# Designing a nanobody against a GxxExxY protein

The target is a GxxExxY protein from the Patescibacteria group.

Target sequence: MENGKVVYKELSYEIMGAIFEVFKELGYGFKERYYEDAIAKEFSNRGIKFKRQISCKLMYKGEAIGSYRFDFLVEDKIIIELKKGDYFSRNNITQALQYLKTANLRLAILVNITSNGVKFKRILNIA

Starting nanobody, numbered sequentially along the chain: QVQLVESGGGSVQAGGSLRLSCAASGTTDDIYTMGWFRQAPGKEREGVAALFIFLPTTYYADSVKGRFTVSLDNAKNTVYLQMNSLKPEDTALYYCAAGSIITDWSTLQKSMEYWGQGTQVTVSA

Co-folded model of the target and the binder:
């Protein structure tokens, strides 16, 4: 890919490292909320600034017709959404991209906690 | 989606060196792990060396530590394996692998999503 540059490379590096540390300590098998809580603790221990439970409304012709949440906004730059499972749904990818556009943010990282490790997917809003 | 193409294999005498290359192409944006694996005749495939693109960590099999070095050229989407002080027991088919999962060394092989076709390394006594 000619766009080999990594948007927010250093911060992404810190985020992924923190999440992997949580996985190493807890292993697979806990509820998503326990991973979310442990990740928040790890971010705090590393001095990474974040906000939790970021709400976004789905709007249709000026009316809210639904809502969804993302687990973290890191350094006011990167949205993080955590899921247990092996795959990222098309719905998750679409919601992340839409939020990025609405909030004028560049990057979301979707995270799956799997029995084999931690899977990451970057969603970029650079068009 | 991702294609991995190995090169640099060949025959050398014990004590020699080879440098393997693995070029990744296609949709590489979510590749976070790359590594080298090898399979000798009659044996199971084993991990040789690996790195994570966003982490400074490198891993090596105990049998190759101090002799092999894995490295990455992000600009070319290419991972290298510099193999020095080669021994006859290093003879194997060497595979490049890549994936989107970050995990520990013991789980790494089964977490890999894309595999090259392999390049032969033969080390004669």
């Amino acid at each position: 890919m000619e766009n080999g540059k990594v948007v927010y490379k250093e911060l992404s590096y810190e985020i992924m490292g923190a999440i992997f540390e949580v996985f190493k300590e807890l292993g697979y098998g806990f509820k998503e909320r326990y991973y979310e809580d442990a990740i928040a603790k790890e971010f705090s221990n590393r001095g990474i600034k974040f906000k939790r439970q970021i709400s976004c409304k789905l709007m249709y012709k000026g009316e809210a017709i639904g809502s969804y949440r993302f687990d973290f906004l890191v350094e006011d730059k990167i949205i993080i959404e955590l899921k247990k499972g092996d795959y990222f749904s098309r719905n998750n990818i679409t919601q992340a991209l839409q939020y990025l556009k609405t909030a004028n943010l560049r990057l979301a990282i979707l995270v799956n906690i799997t029995s084999n490790g931690v899977k990451f997917k970057r969603i970029l809003n650079i068009a | 989606q991702v294609q991995l193409v190995e090169s640099g294999g060949g025959s050398v005498q014990a004590g020699g060196s080879l440098r393997l290359s693995c070029a990744a192409s296609g949709t590489t944006d979510d590749i976070y792990t790359m590594g080298w694996f090898r399979q000798a005749p009659g044996k199971e495939r084993e991990g040789v060396a690996a790195l994570f693109i966003f982490l400074p960590t490198t891993y090596y099999a105990d049998s190759v530590k101090g002799r092999f070095t894995v490295s990455l050229d992000n600009a070319k989407n290419t991972v290298y394996l510099q193999m020095n002080s080669l021994k006859p027991e290093d003879t194997a088919l060497y595979y490049c692998a890549a994936g989107s999962i970050i995990t520990d060394w013991s789980t790494l092989q089964k977490s890999m999503e894309y595999w090259g076709q392999g390049t032969q390394v033969t080390v004669s006594a």

All structures and binding outcomes here are computed predictions, not measurements.

## 1. L55F and T107V

What do the binder replacements L55F and T107V mean for binding, with the starting nanobody as our reference?

Result: Reduced predicted binding.

Binder L55 rests against target F20, whereas the bulkier phenylalanine meets target G17 instead. Binder V107, lacking threonine's hydroxyl, only grazes target N116. Either loss could matter, and neither replacement is kept.

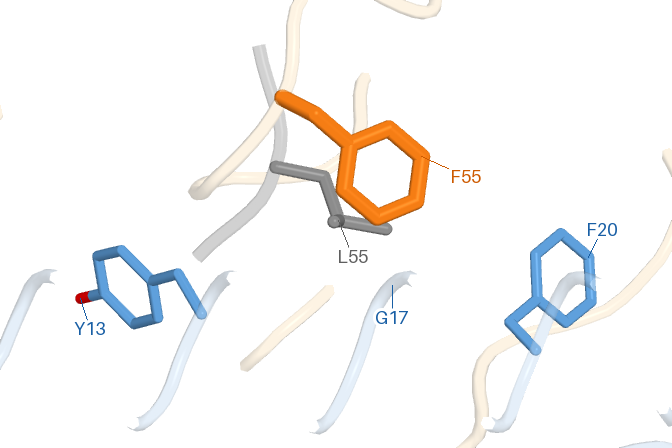
L55F near target Y13, G17 and F20, with the old side chain gray, the new one orange and target residues blue. The close-ups each come from a single predicted structure, whose polar contacts are dashed; the discussion ignores those that don't recur across predictions.

## 2. F54P, I102V and T107S

Is combining F54P, I102V and T107S bad news for binding?

Result: No, it is predicted to be neither good nor bad, so the reference stays.

All three smaller side chains keep their partners. Binder Y32 gains a hydrogen bond to target R122, while binder I53 and K110 reach target Y13 and N116, respectively. These additions bring no clear benefit.

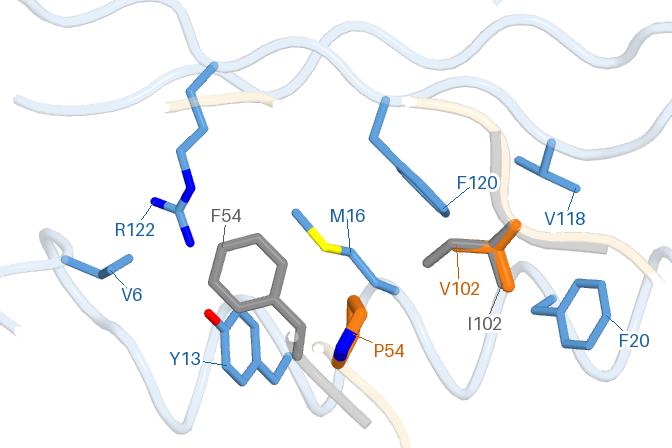
I102V and F54P near target Y13, M16, F20, V118 and F120.

## 3. I102L and T103I

Can a variant with I102L and T103I out-bind the reference?

Result: No, it is predicted to fall short.

Binder L102 preserves isoleucine's contacts. Binder I103 lies against target N116 and G117 but has no hydroxyl to hydrogen-bond with the N116 backbone. The salt bridge from binder D30 to target K121 also disappears. These polar losses may explain the decline.

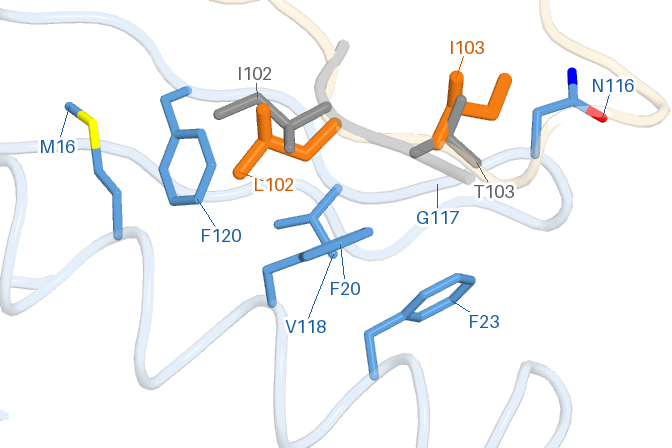
I102L and T103I near target F20, N116, G117, V118 and F120.

## 4. Y32D and L55V

How would you summarise the effect of Y32D with L55V?

Result: Greatly reduced binding in the prediction.

Binder Y32 covers target M16 and F120, a greasy surface that probably suits a short, charged aspartate poorly: D32 scarcely reaches F120. Binder position 55 trades target F20 for M16, and binder D30 loses its hydrogen bond to the target R122 backbone.

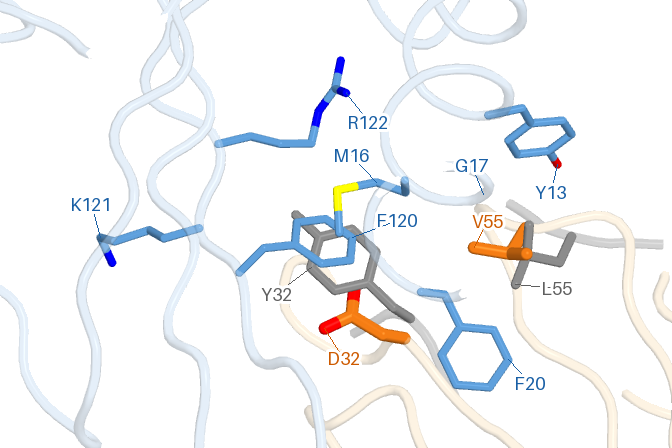
L55V and Y32D near target M16, F20, F120 and R122.

## 5. Y32L and S100N

May I ask whether Y32L with S100N is bad news?

Result: Yes, very bad news for predicted binding.

Binder L32 retains target F120 but loses M16, hinting that hydrophobicity without a ring's reach is insufficient. Binder S100 sits against target K119, whereas asparagine only brushes K119 and V118. Binder D30 again loses its bond to target R122. The two replacements' effects cannot be separated.

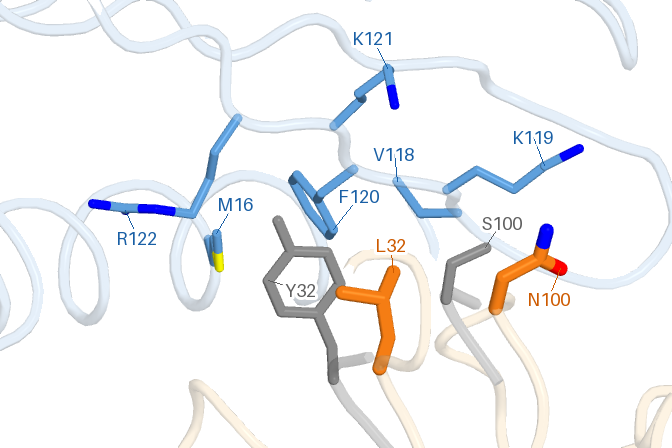
Y32L and S100N near target M16, V118, K119 and F120.

## 6. L55V and P56V

Can L55V with P56V beat the reference?

Result: No, its modelled binding is weaker.

Shortening binder L55 to valine gives up target F20 for a glancing contact with G17. Binder position 56 has no stable partner before or after, although removing proline could alter the loop's shape.

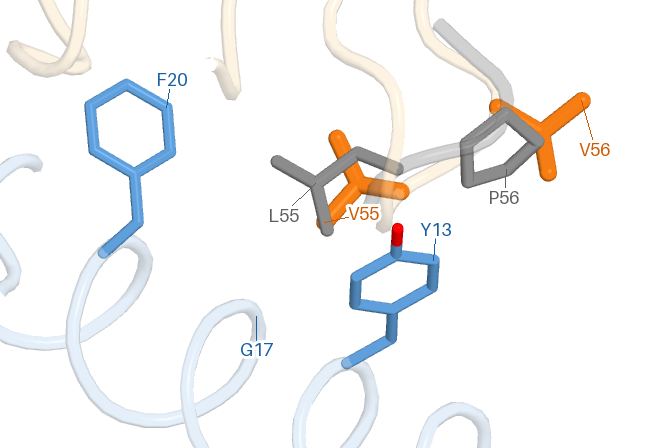
L55V and P56V near target Y13, G17 and F20.

## 7. F54L

What is the binding consequence of F54L alone?

Result: Binding is predicted to weaken.

Binder L54 keeps target Y13 and M16 and adds V6, while binder L55 also reaches M16. However, binder D30 loses its hydrogen bond to the target R122 backbone, which may outweigh the extra packing.

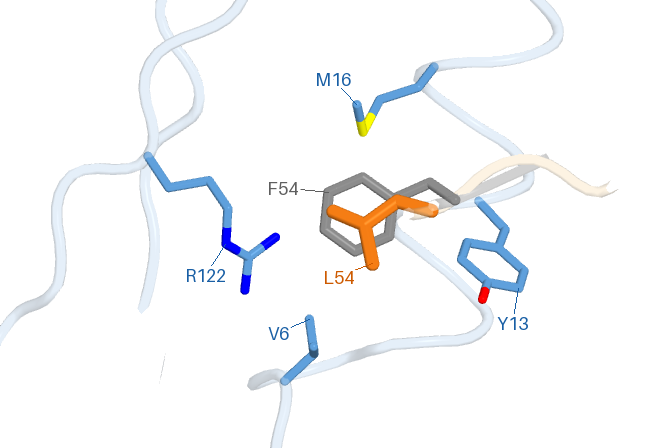
F54L near target V6, Y13, M16 and R122.

## 8. D29L

Would you expect D29L to be bad news for binding?

Result: Yes, the prediction says it is.

Binder D29 only skims target M1 and R122, and leucine finds no lasting partner. Yet its neighbours rearrange: binder D30 leaves target K121 and R122 for K9 and Y13, and binder Y32 loses target M16. The aspartate may therefore help position its loop.

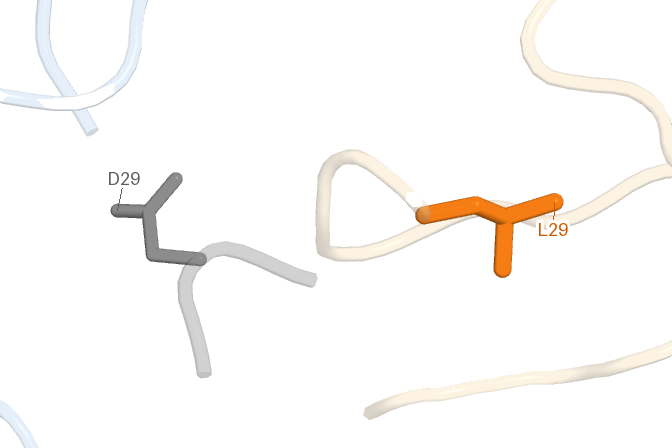
D29L, with the old binder laid onto the new pose and no target residue close enough to draw.

## 9. F54P

Can the F54P variant out-bind the reference?

Result: Yes, it is predicted to, and it becomes the new reference.

Binder P54 keeps target Y13 and M16, and neighbouring binder I53 now settles against Y13. Proline restricts the backbone, so it may hold this loop in a suitable shape. In variant 2, the accompanying replacements apparently offset this benefit.

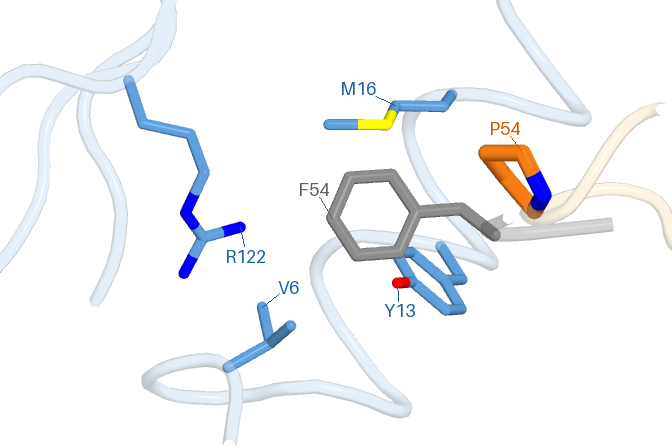
F54P near target V6, Y13, M16 and R122.

## 10. Y32F and T107R

What happens to binding when Y32F and T107R are added?

Result: Enhanced predicted binding, so both join P54 in the reference.

Binder F32 contacts target M16, F120 and R122, as tyrosine does in the preceding reference, so the hydroxyl seems dispensable. The long binder R107 keeps target N116 and hydrogen-bonds to the S115 backbone. Binder I101 gains target V118, and binder E113 forms a salt bridge with target K119. Neither replacement can claim sole credit.

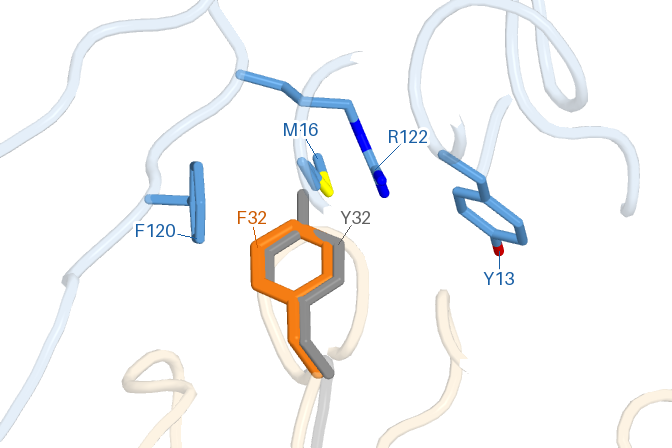
Y32F near target Y13, M16, F120 and R122.

## 11. F52L and L55K

Is F52L with L55K bad news for the binder?

Result: Yes, computed binding falls below the reference.

Binder position 52 makes no consistent contact with either side chain. Binder K55 loses leucine's contact with target F20, plausibly because a charged side chain prefers water to this nonpolar patch.

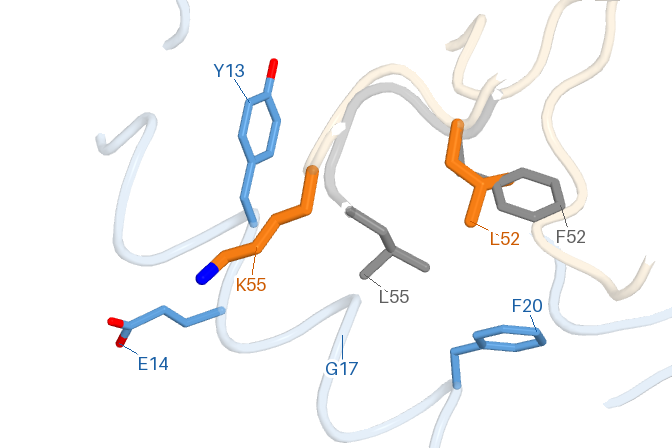
L55K and F52L near target Y13, E14, G17 and F20.

## 12. T103L

Can T103L bind more tightly than the reference?

Result: No, it is predicted to fall far short.

Leucine lacks the hydroxyl with which binder T103 can bond to the target N116 backbone. This variant cannot be placed reliably on the target, so its contacts are unknown, but losing that bond would fit variant 3 too.

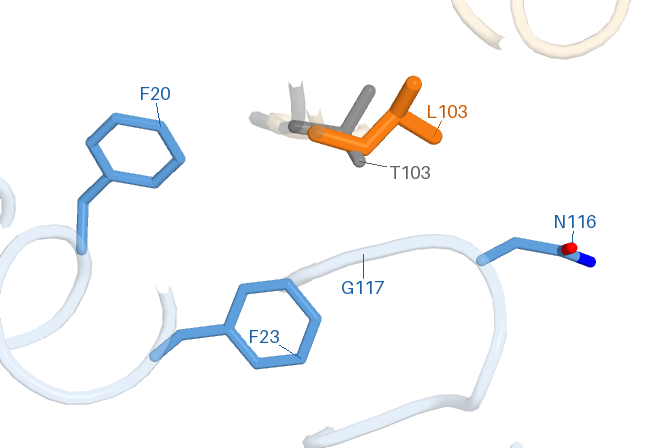
T103L near target F20, F23, N116 and G117.

## 13. P54F and R107T

How would you sum up P54F with R107T, which restore two starting residues?

Result: Greatly reduced predicted binding.

Binder F54 still meets target Y13 and M16. Binder T107 keeps target N116 but loses the S115 backbone bond, and binder I101 loses target V118. F32 alone evidently cannot sustain the gains, so P54 and R107 stay.

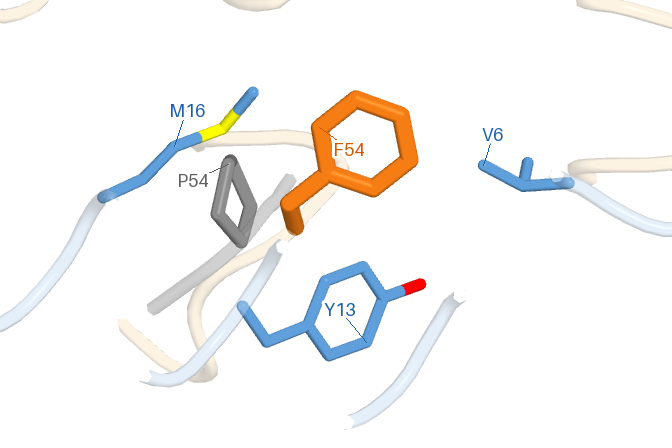
P54F near target V6, Y13 and M16.

## 14. L55K

May I ask whether L55K by itself is bad news?

Result: Yes, modelled binding weakens.

Binder K55 again loses target F20. Binder P54 also parts from target M16, and binder K110 from target N116. Lysine alone is thus enough to do harm, and could account for variant 11.

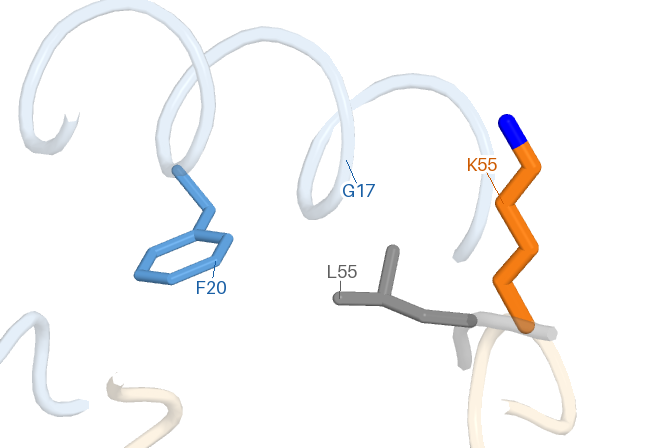
L55K near target G17 and F20.

## 15. F52L, I102L and D104T

Can F52L, I102L and D104T together out-bind the reference?

Result: Yes, they are predicted to, and all three are kept.

Binder L52 now touches target F20. Binder L102 adds target M16 while retaining F20, F120 and its backbone hydrogen bond with V118. Binder T104 sheds a negative charge beside target F20, touching it and K24 only lightly. Fuller hydrophobic coverage may explain the gain, though no replacement is tested alone. F52L and I102L both appear in losing variants, so their company seems to matter.

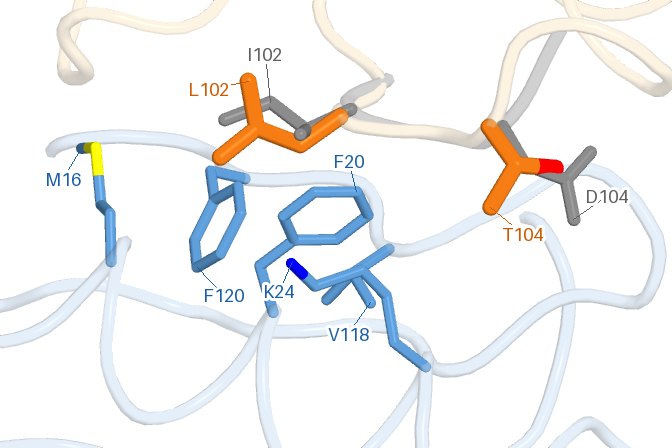
I102L and D104T near target M16, F20, K24, V118 and F120.

## What this target wants from a binder

The best design is variant 15, carrying Y32F, F52L, F54P, I102L, D104T and T107R. It is predicted to bind far better than the start, with a confidently modelled interface.

Final sequence: QVQLVESGGGSVQAGGSLRLSCAASGTTDDIFTMGWFRQAPGKEREGVAALLIPLPTTYYADSVKGRFTVSLDNAKNTVYLQMNSLKPEDTALYYCAAGSILTTWSRLQKSMEYWGQGTQVTVSA

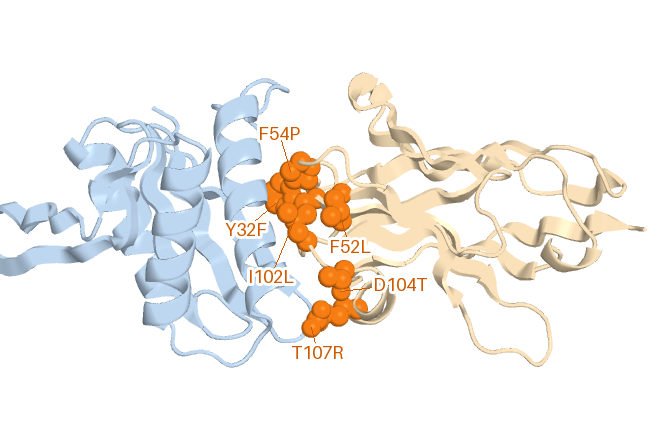
The final complex, with the target pale blue, the binder pale orange and side chains that differ from the start as orange spheres.

The predictions favor nonpolar cover over target Y13, M16, F20 and F120. On the binder, that means an aromatic ring at 32, proline at 54 and leucine at 55, with leucines at 52 and 102 supported only in combination with T104.

They also favor hydrogen bonds to the target's backbone. Binder S100 and L102 pair through their own backbones with target F120 and V118, while binder T103, R107 and D30 bond to target N116, S115 and R122, respectively. Acidic binder D30 and E113 complement target K121 and K119.

In the binder, the predictions discourage lysine at 55 and leucine at 29, 54 or 103. Less directly, because the evidence comes from combined replacements, they argue against removing the ring at 32, placing valine or phenylalanine at 55, or using isoleucine at 103.